Engineer: One aspartate stands out on this target, a NUDIX hydrolase from Noviherbaspirillum sp.: it puts a negative charge at the edge of a patch made largely of greasy side chains and an exposed strand. The binder is a 64-residue minibinder with three helices. These are the starting sequences.
Target: MFKKPAPVSVGIIPSSTPGHIILVERSDGGIALPGGNVDEMEDASAALNREVFEETGLELDVSQWRLFYSAITPHNKLLLFSYYPQPVALPLAFTPNDEVLRVFSAAWNTPLKFPLHETAVQKWSMGAALVPAQPACTETWLQIGEGNADGFRSDDTRHPVRDAA
Starting binder: EKYYTVDKEDVEYLMEKKGIKSVEDFLKYAEKILKKNPDEKSKRILIPLYYMAKFELAMLKRRQ

In silico complex, binder last:
């Protein structure tokens, strides 16, 4: 009886410029990671590779995407974040389209329209720094299926992390 | 505005702690719990885990 979310696949693509990632300027405003809806007959990587090609013109290897992070929004959208493991050069000719005004390389910490995109980039950058995987909600995970999850921490982290003031 | 977020390591950790040996069995486990209509917080944790595992399995099958 759960309401099926609308899945969206979003990608982090390191650019050939060190410390940069590939971003898009959306036609409806704001800077974001490339991505789009996952169709019912697609998996997250197939959808992402298709949307990246449509939005940026990049022809990437669909088998290389690494799904690593997910969240569900208050509006019942399921965001699925993958990263591309190799740097990608941005020499491609780009023609603006209905959804994307430009494609560009920028520092990984460039402010983005969506907070979850920023969180995913930070998670990706910390993973490259060998951050240990110790989810902050471990006890809650063990209780799922035995009752409700009222013991789950609501600080939006799965790792034992101190709040940054 | 709080988000319940999970990563791939959370799927693997839950599988280990529950003794689940395959992604297929994890999907069955998650479906069983979700069919019980758990509270919203549980759904917001388990649904992303379910879909991450589901898509991981689909990607593995596509490589075959």
């Amino acid at each position: 009886m759960f309401k099926k979310p609308a899945p969206v696949s979003v990608g982090i693509i390191p650019s050939s410029t060190p410390g940069h990632i590939i971003l898009v300027e959306r036609s409806d405003g704001g800077i974001a990671l490339p991505g789009g809806n996952v169709d019912e007959m697609e998996d997250a990587s197939a959808a992402l590779n298709r949307e990246v090609f449509e939005e940026t013109g990049l022809e990437l290897d669909v088998s290389q995407w690494r799904l690593f992070y997910s969240a569900i929004t208050p509006h019942n959208k399921l965001l699925l974040f993958s990263y591309y493991p190799q740097p990608v050069a941005l020499p491609l000719a780009f023609t603006p389209n209905d959804e994307v005004l430009r494609v560009f390389s920028a520092a990984w910490n460039t402010p983005l329209k969506f907070p979850l995109h920023e969180t995913a980039v930070q998670k990706w950058s910390m993973g490259a720094a060998l951050v240990p995987a110790q989810p902050a909600c471990t006890e809650t995970w063990l209780q799922i299926g035995e009752g409700n999850a009222d013991g789950f921490r609501s600080d939006d982290t799965r790792h034992p992390v101190r709040d940054a003031a | 505005e709080k988000y319940y977020t999970v990563d791939k390591e959370d799927v693997e950790y839950l599988m280990e702690k529950k003794g689940i040996k395959s992604v297929e069995d994890f999907l069955k486990y998650a479906e069983k719990i979700l069919k019980k209509n758990p509270d919203e917080k549980s759904k917001r944790i388990l649904i992303p885990l379910y879909y991450m595992a589901k898509f991981e399995l689909a990607m593995l099958k596509r490589r075959q």

Analyst: That aspartate is the target's D43, and the binder's R62, late on helix 3, pairs with it. Helix 3 also lies over the target's L67 to S70, while the binder's short first strand runs beside S70 and A71. Nothing here is measured: structures and outcomes alike are computed, with each sequence change judged by how a structure prediction model rates the interface.

Engineer: I'll start with S42T. S42 is at the start of helix 3, just within reach of the target's N148 and A149. How does predicted binding shift, if at all?

Analyst: It isn't expected to shift, so the parent stays as it is. T42 makes only marginal contact with I144, G147 and A149. One extra methyl group probably matters little at so loose an edge.

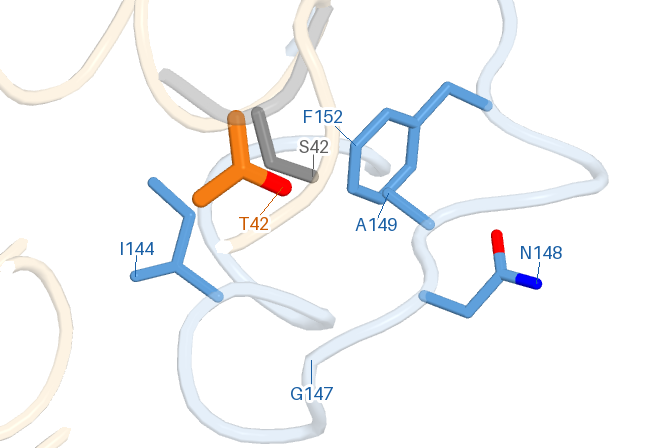
Close-up of S42T, with the old side chain gray, the new one orange and the target's I144, G147, N148, A149 and F152 in blue. Here and below, any dashes link polar atoms that lie close in one sampled model; the discussion ignores those that don't recur across predictions.

Engineer: Next is I33E/M59Q. I33, on helix 2, rests against the target's I144 and G145; M59, on helix 3, rests against S45. Evaluate the pair against the parent.

Analyst: The mutant probably outperforms it, by a plain margin, and becomes the new parent. E33 touches nothing steadily. Q59 hydrogen-bonds to S45 and to the backbone of V62, S63 and W65. A polar amide plausibly suits that stretch better than methionine, but the two substitutions arrive together, so the gain can't be assigned to either.

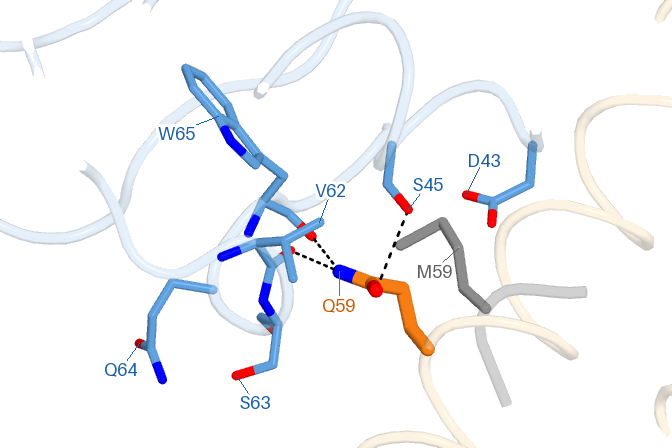
Close-up of M59Q beside the target's D43, S45, V62, S63, Q64 and W65.

Engineer: True or false: Y4G/F55I outperforms the parent? Y4, on the first strand, shares backbone hydrogen bonds with the target's I72. F55, on helix 3, sits against A44, S45, W65, R66 and L67.

Analyst: False; it is predicted to underperform by a wide margin, and the parent stands. The model no longer settles on a reliable placement, so there are no new contacts to read. Both substitutions remove an aromatic ring, which may cost greasy surface, but nothing here says which one does the harm.

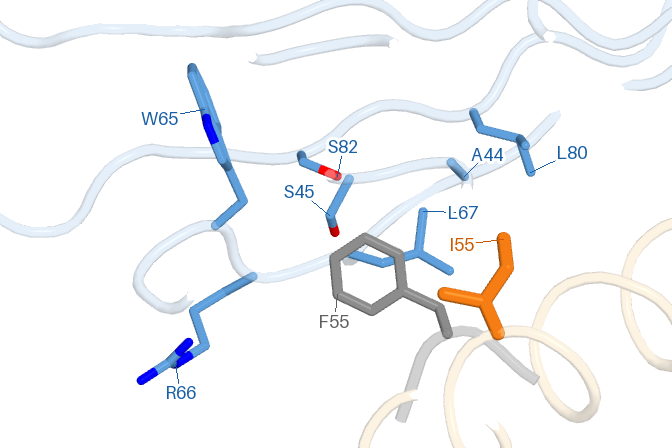
Close-up of F55I with the target's A44, S45, W65, R66, L67, L80 and S82.

Engineer: Now R62P, at the residue facing D43. R62 forms a salt bridge with D43, hydrogen-bonds to S45 and lies against V62 and S63. Which way does predicted binding go?

Analyst: Sharply downward, so R62 stays. Again the model finds no placement it trusts. Proline carries no charge to answer D43 and fits poorly within a helix, so either loss could contribute.

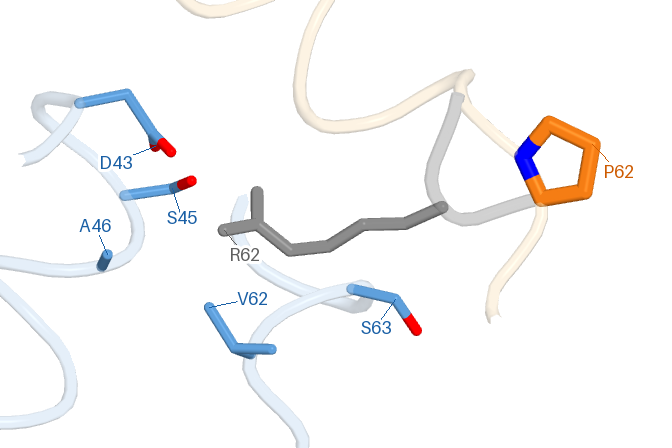
Close-up of R62P, the mutant laid onto the earlier design's pose, with the target's D43, S45, A46, V62 and S63.

Engineer: And R62G, which removes the same side chain without bringing in a proline? Evaluate it against the parent.

Analyst: It probably underperforms, plainly though less severely than the proline mutant. The parent is unchanged. G62 has no steady contact with the target, the pose moves, and the binder's A58 comes away from D43. Losing the positive charge opposite D43 is the likely cost.

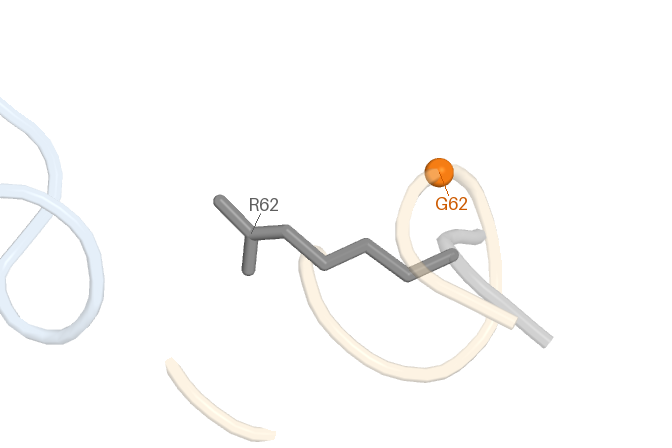
Close-up of R62G, the old binder laid onto the new pose, where no target residue is close enough to be drawn.

Engineer: Back to position 59, with Q59Y. Q59 holds S45 and the backbone of V62, S63 and W65. True or false: tyrosine there outperforms the parent?

Analyst: False; it is predicted to do worse, and Q59 remains. Y59 turns to R66, which it packs against and hydrogen-bonds. That probably doesn't replace the several polar contacts the smaller amide makes.

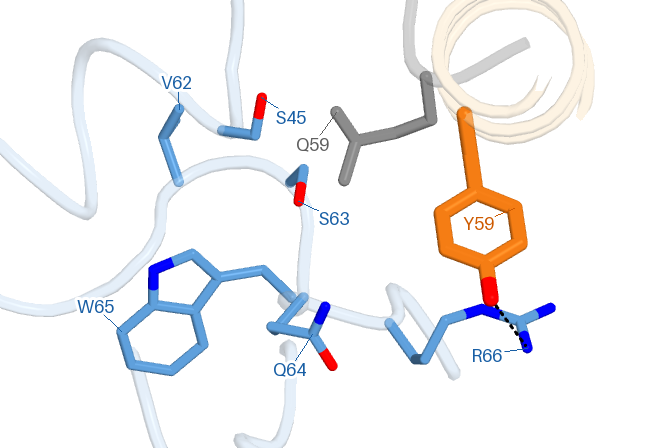
Close-up of Q59Y with the target's S45, V62, S63, Q64, W65 and R66.

Engineer: P48I is in the middle of helix 3, where P48 leans on the target's I72 and L78. How does predicted binding shift?

Analyst: Strongly upward, and I48 is carried forward in a new parent. I48 sits against A71 and I72, and the binder's Y4 now reaches I72 as well. Isoleucine probably keeps the greasy contact while sitting more comfortably in a helix than proline does.

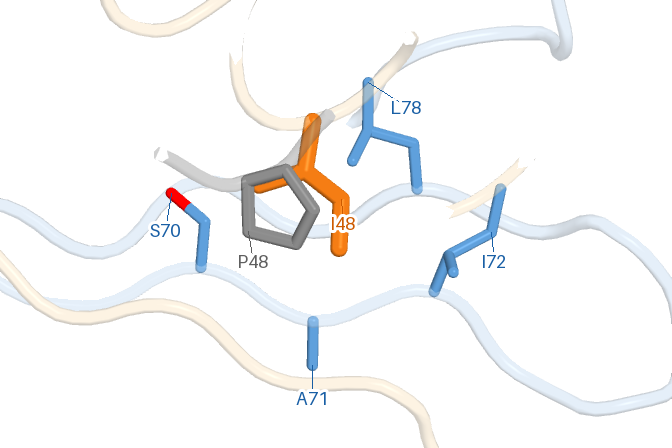
Close-up of P48I with the target's S70, A71, I72 and L78.

Engineer: Evaluate E1Q/E31K. E1, at the very start of the chain, touches the target's P74; E31, on helix 2, touches nothing steadily.

Analyst: This mutant probably outperforms the parent, plainly, and both substitutions are kept. Yet Q1 still rests on P74 and K31 still touches nothing. The pose shifts a little, and the contacts don't explain the gain or say which change brings it.

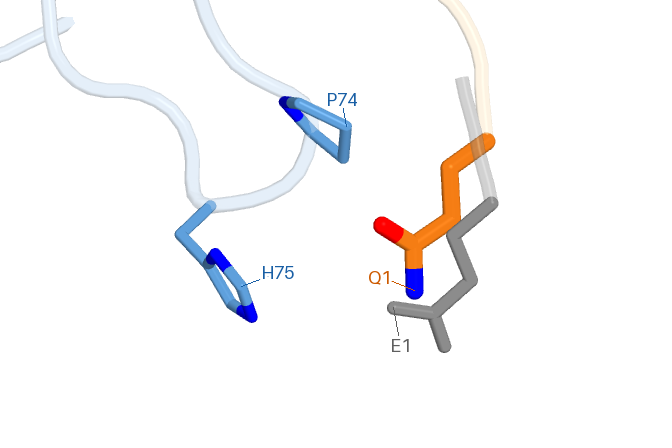
Close-up of E1Q with the target's P74 and H75.

Engineer: L49M next. L49 is on helix 3, against the target's F152. True or false: this outperforms the parent?

Analyst: True, by a plain predicted margin, and M49 joins the parent. Oddly, M49 has no steady contact of its own. The changes lie elsewhere as the pose shifts: the binder's L34 meets F2, R44 hydrogen-bonds to N76 and I48 reaches S70, while Y51 lets go of P7 and L80. Why that adds up to a gain is unclear.

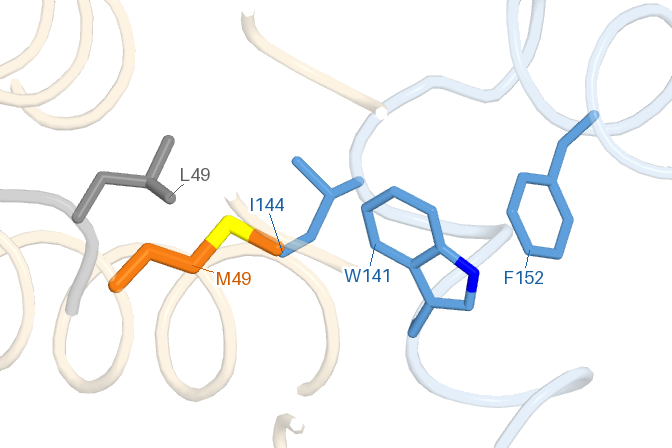
Close-up of L49M with the target's W141, I144 and F152.

Engineer: What about Y51V/M52N, two neighbors on helix 3? Y51 covers the target's P5 and L78, and M52 covers L67 and S70. Does predicted binding move?

Analyst: It moves sharply downward, so both old residues stay. V51 touches L78 and L80, and N52 keeps L67 and hydrogen-bonds to S70, but Y4 loses I72 and L34 loses F2. Less greasy bulk over this patch is a plausible cause, though the two changes aren't separated.

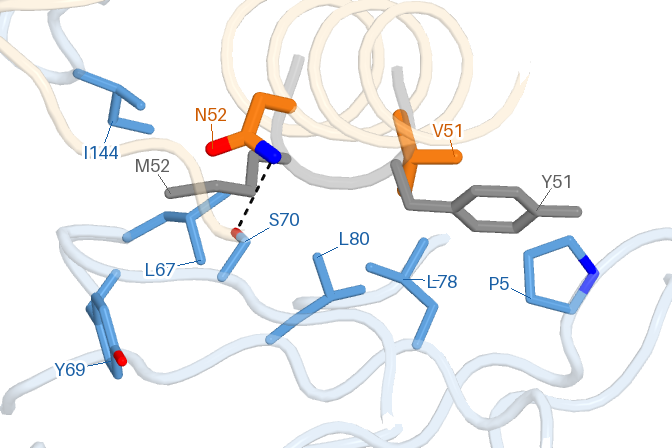
Close-up of Y51V and M52N with the target's P5, L67, Y69, S70, L78, L80 and I144.

Engineer: Evaluate R44Y. R44, early on helix 3, lies against the target's I72 and hydrogen-bonds to N76.

Analyst: It probably underperforms the parent, plainly, and R44 is retained. Y44 packs against F2 and I72 but gives up the bond to N76, while Y4 and L34 again lose I72 and F2. A long, charged side chain may simply suit this spot better than a ring.

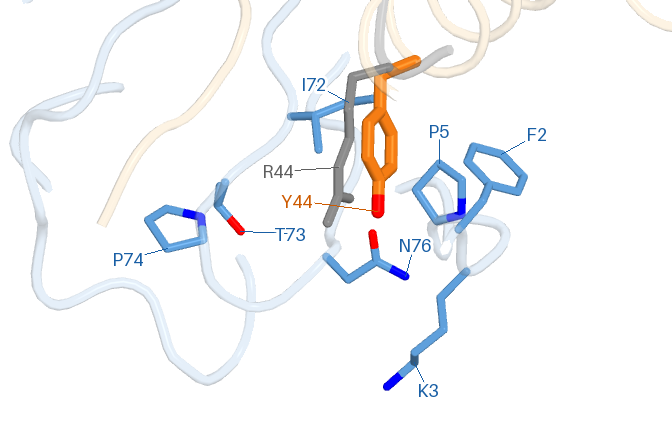
Close-up of R44Y with the target's F2, K3, P5, I72, T73, P74 and N76.

Engineer: D7E/M52A pairs a strand change with another at position 52. D7 forms a salt bridge with the target's K123, and M52 rests on L67 and S70. True or false: it outperforms the parent?

Analyst: False; a large loss is predicted, and the parent holds. E7 keeps the salt bridge to K123, whereas A52 scarcely reaches L67. That makes the lost methionine bulk the likelier cause, but the pair can't settle it.

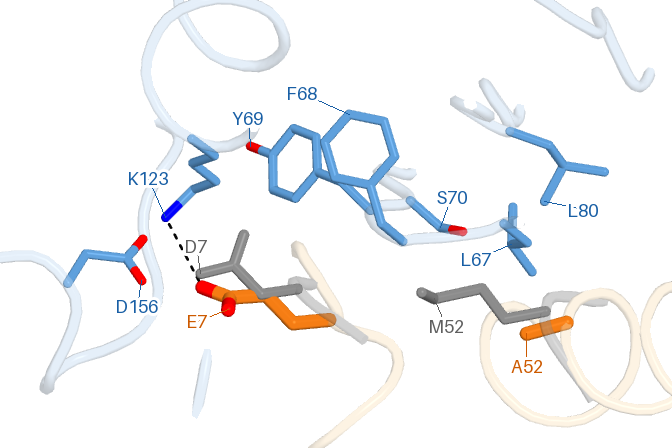
Close-up of D7E and M52A with the target's L67, F68, Y69, S70, L80, K123 and D156.

Engineer: K17N sits on helix 1, and K17 has no steady contact with the target in this parent. Does anything shift?

Analyst: Predicted binding doesn't, although the pose does slightly. The parent keeps K17. N17 touches nothing either, which fits a position away from the interface.

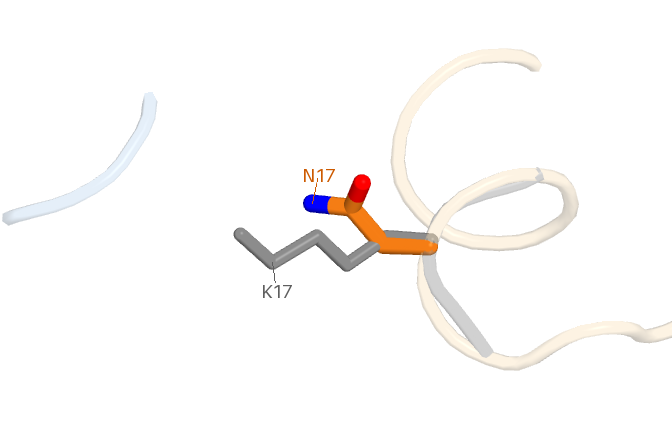
Close-up of K17N, the old binder laid onto the new pose, with no target residue close enough to be drawn.

Engineer: Evaluate V6L/F55Y. V6, on the first strand, shares backbone hydrogen bonds with the target's S70; F55 nestles against A44, S45 and L67.

Analyst: The mutant probably underperforms, plainly, so neither change is kept. L6 preserves the backbone bonds, and Y55 keeps its packing and adds a hydrogen bond to S82. Elsewhere, Y4 loses I72 and R44 loses N76. The local contacts look sound, so they don't explain the drop, and the pair leaves its source open.

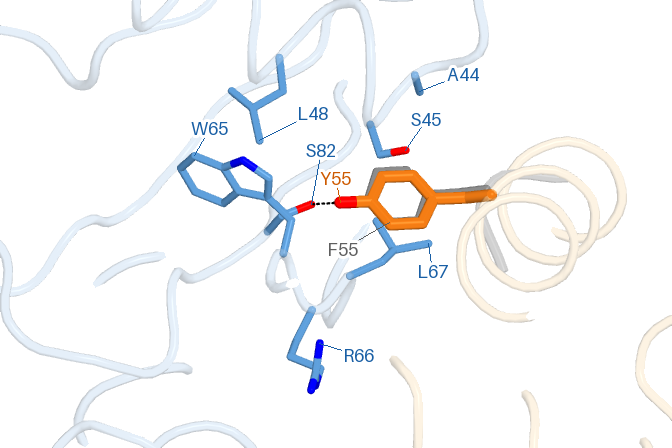
Close-up of F55Y with the target's A44, S45, L48, W65, R66, L67 and S82.

Engineer: E12D/S42T changes helix 1 and the start of helix 3. Neither old residue touches the target steadily in this parent. True or false: it outperforms?

Analyst: False; the two are predicted to tie, and the parent stays. D12 and T42 make no steady contact either, so there is little to gain or lose.

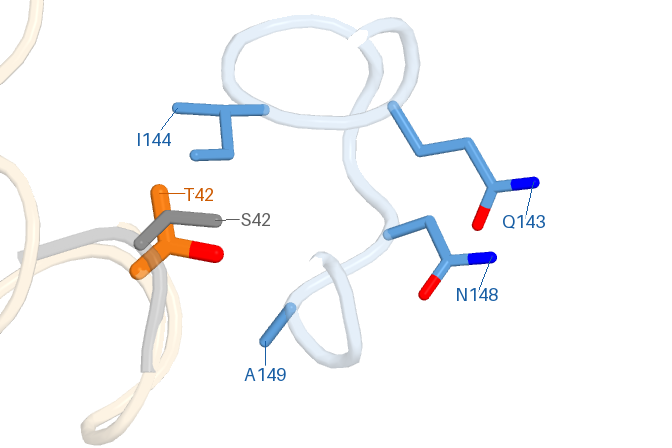
Close-up of S42T in the E12D/S42T mutant, with the target's Q143, I144, N148 and A149.

Engineer: Q1E/Q59E puts an acid at each end of the binder. Q1 rests on the target's P74, while Q59 bonds to S45 and to the backbone of V62, S63 and W65. How does predicted binding respond?

Analyst: It falls sharply, and both glutamines stay. E1 still rests on P74, but E59 only grazes S45, V62 and S63 without the hydrogen bonds, and R62 loses its bond to S45. A negative charge probably suits this neighborhood, already home to D43, less well than a neutral amide. Position 59 is the likelier culprit, though Q1E isn't tested alone.

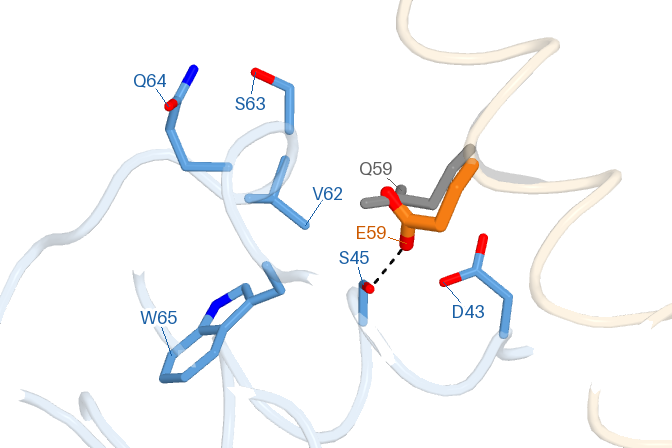
Close-up of Q59E with the target's D43, S45, V62, S63, Q64 and W65.

Engineer: Evaluate Y51W, which swaps the tyrosine over the target's P5 and L78 for a larger ring.

Analyst: It probably matches the parent, which therefore keeps Y51. W51 covers P7, L78 and L80, while L34 loses F2 and R44 loses N76. Another broad aromatic seems able to do the same job here.

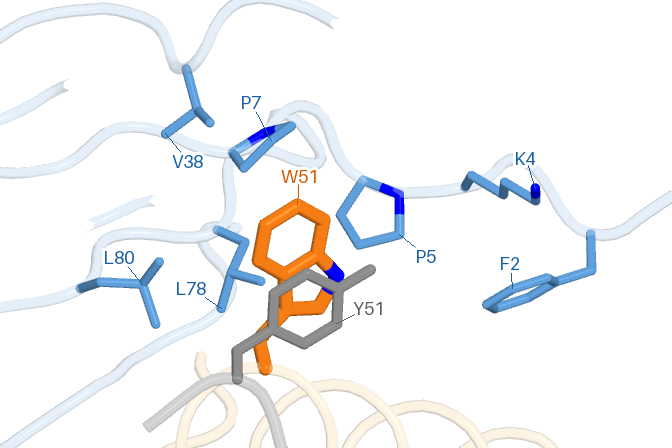
Close-up of Y51W with the target's F2, K4, P5, P7, V38, L78 and L80.

Engineer: E12D/S42Y tries a much bigger side chain at position 42, with neither old residue in steady contact. True or false: it outperforms the parent?

Analyst: False; a tie is predicted, and nothing is carried forward. Even tyrosine finds no steady contact from position 42, and D12 finds none from helix 1.

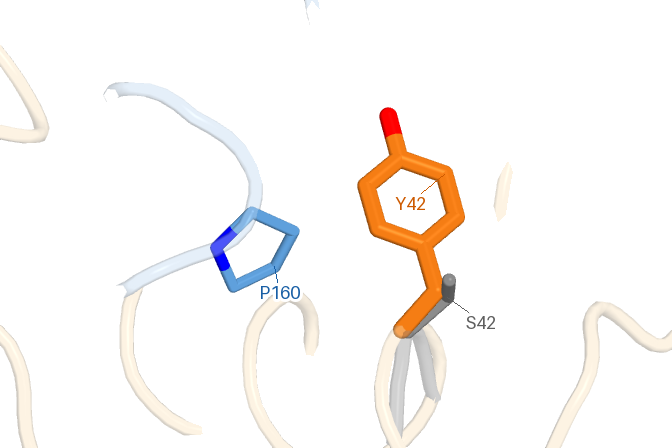
Close-up of S42Y, the old binder laid onto the new pose, with the target's P160.

Engineer: Y4D returns to the first strand. Y4 shares backbone hydrogen bonds with the target's I72 and also packs its ring there. How does predicted binding shift?

Analyst: It isn't expected to shift, and the parent keeps Y4. D4 loses the ring's packing but retains the backbone bonds, which may be what counts most here. R44 also trades N76 for the backbone of T73.

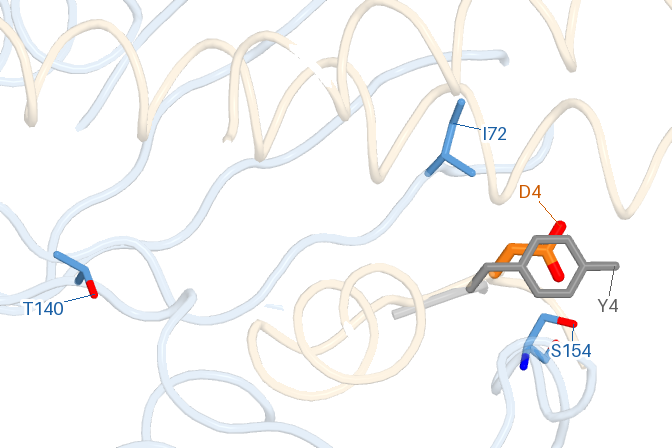
Close-up of Y4D with the target's I72, T140 and S154.

Engineer: Which design is the overall best, then, and what does it carry?

Analyst: It is the parent set by L49M, with E1Q, E31K, I33E, P48I, L49M and M59Q relative to the start. It is predicted to be far better than the starting binder, with a confidently modelled interface, though whether it really binds is unknown.
Final binder: QKYYTVDKEDVEYLMEKKGIKSVEDFLKYAKKELKKNPDEKSKRILIIMYYMAKFELAQLKRRQ

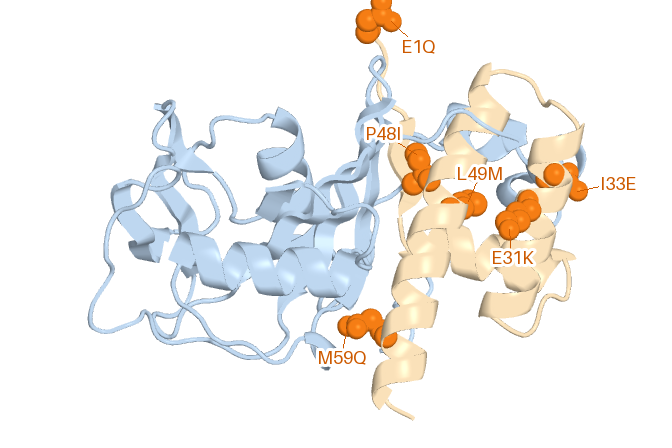
The whole final complex, target pale blue and binder pale orange, with the side chains that differ from the start as orange spheres.

Engineer: So what does this target want from a binder?

Analyst: The predictions favor a helix whose far end is polar and whose middle is greasy. At position 62, keep arginine for D43: both replacements lose. At 59, favor glutamine, which reaches S45 and the nearby backbone; tyrosine does worse, and glutamate does far worse alongside Q1E.

In the middle, isoleucine at 48 suits the target's I72 and its neighbors far better than proline. Keep a broad aromatic at 51, where tyrosine and tryptophan tie. Methionine at 52 looks valuable over L67, since both mutants lacking it fall far behind, though each carries a second change. Phenylalanine at 55 is also the safer choice, with the same doubt. At 44, arginine is favored over tyrosine, but its bond to N76 seems dispensable, since Y51W and Y4D lose it and still tie.

Along the first strand, preserve the backbone pairing with S70 and I72. The side chain at 4 looks flexible, as aspartate ties with tyrosine there. An acid at 7 can pair with K123.

Avoid proline or glycine at 62, an acid at 59, and small or polar replacements around 51 and 52. Changes at 12, 17 and 42 are predicted to matter little. The gains that came with positions 1, 31, 33 and 49 are worth keeping, but their contacts don't explain them, so they make poor general rules.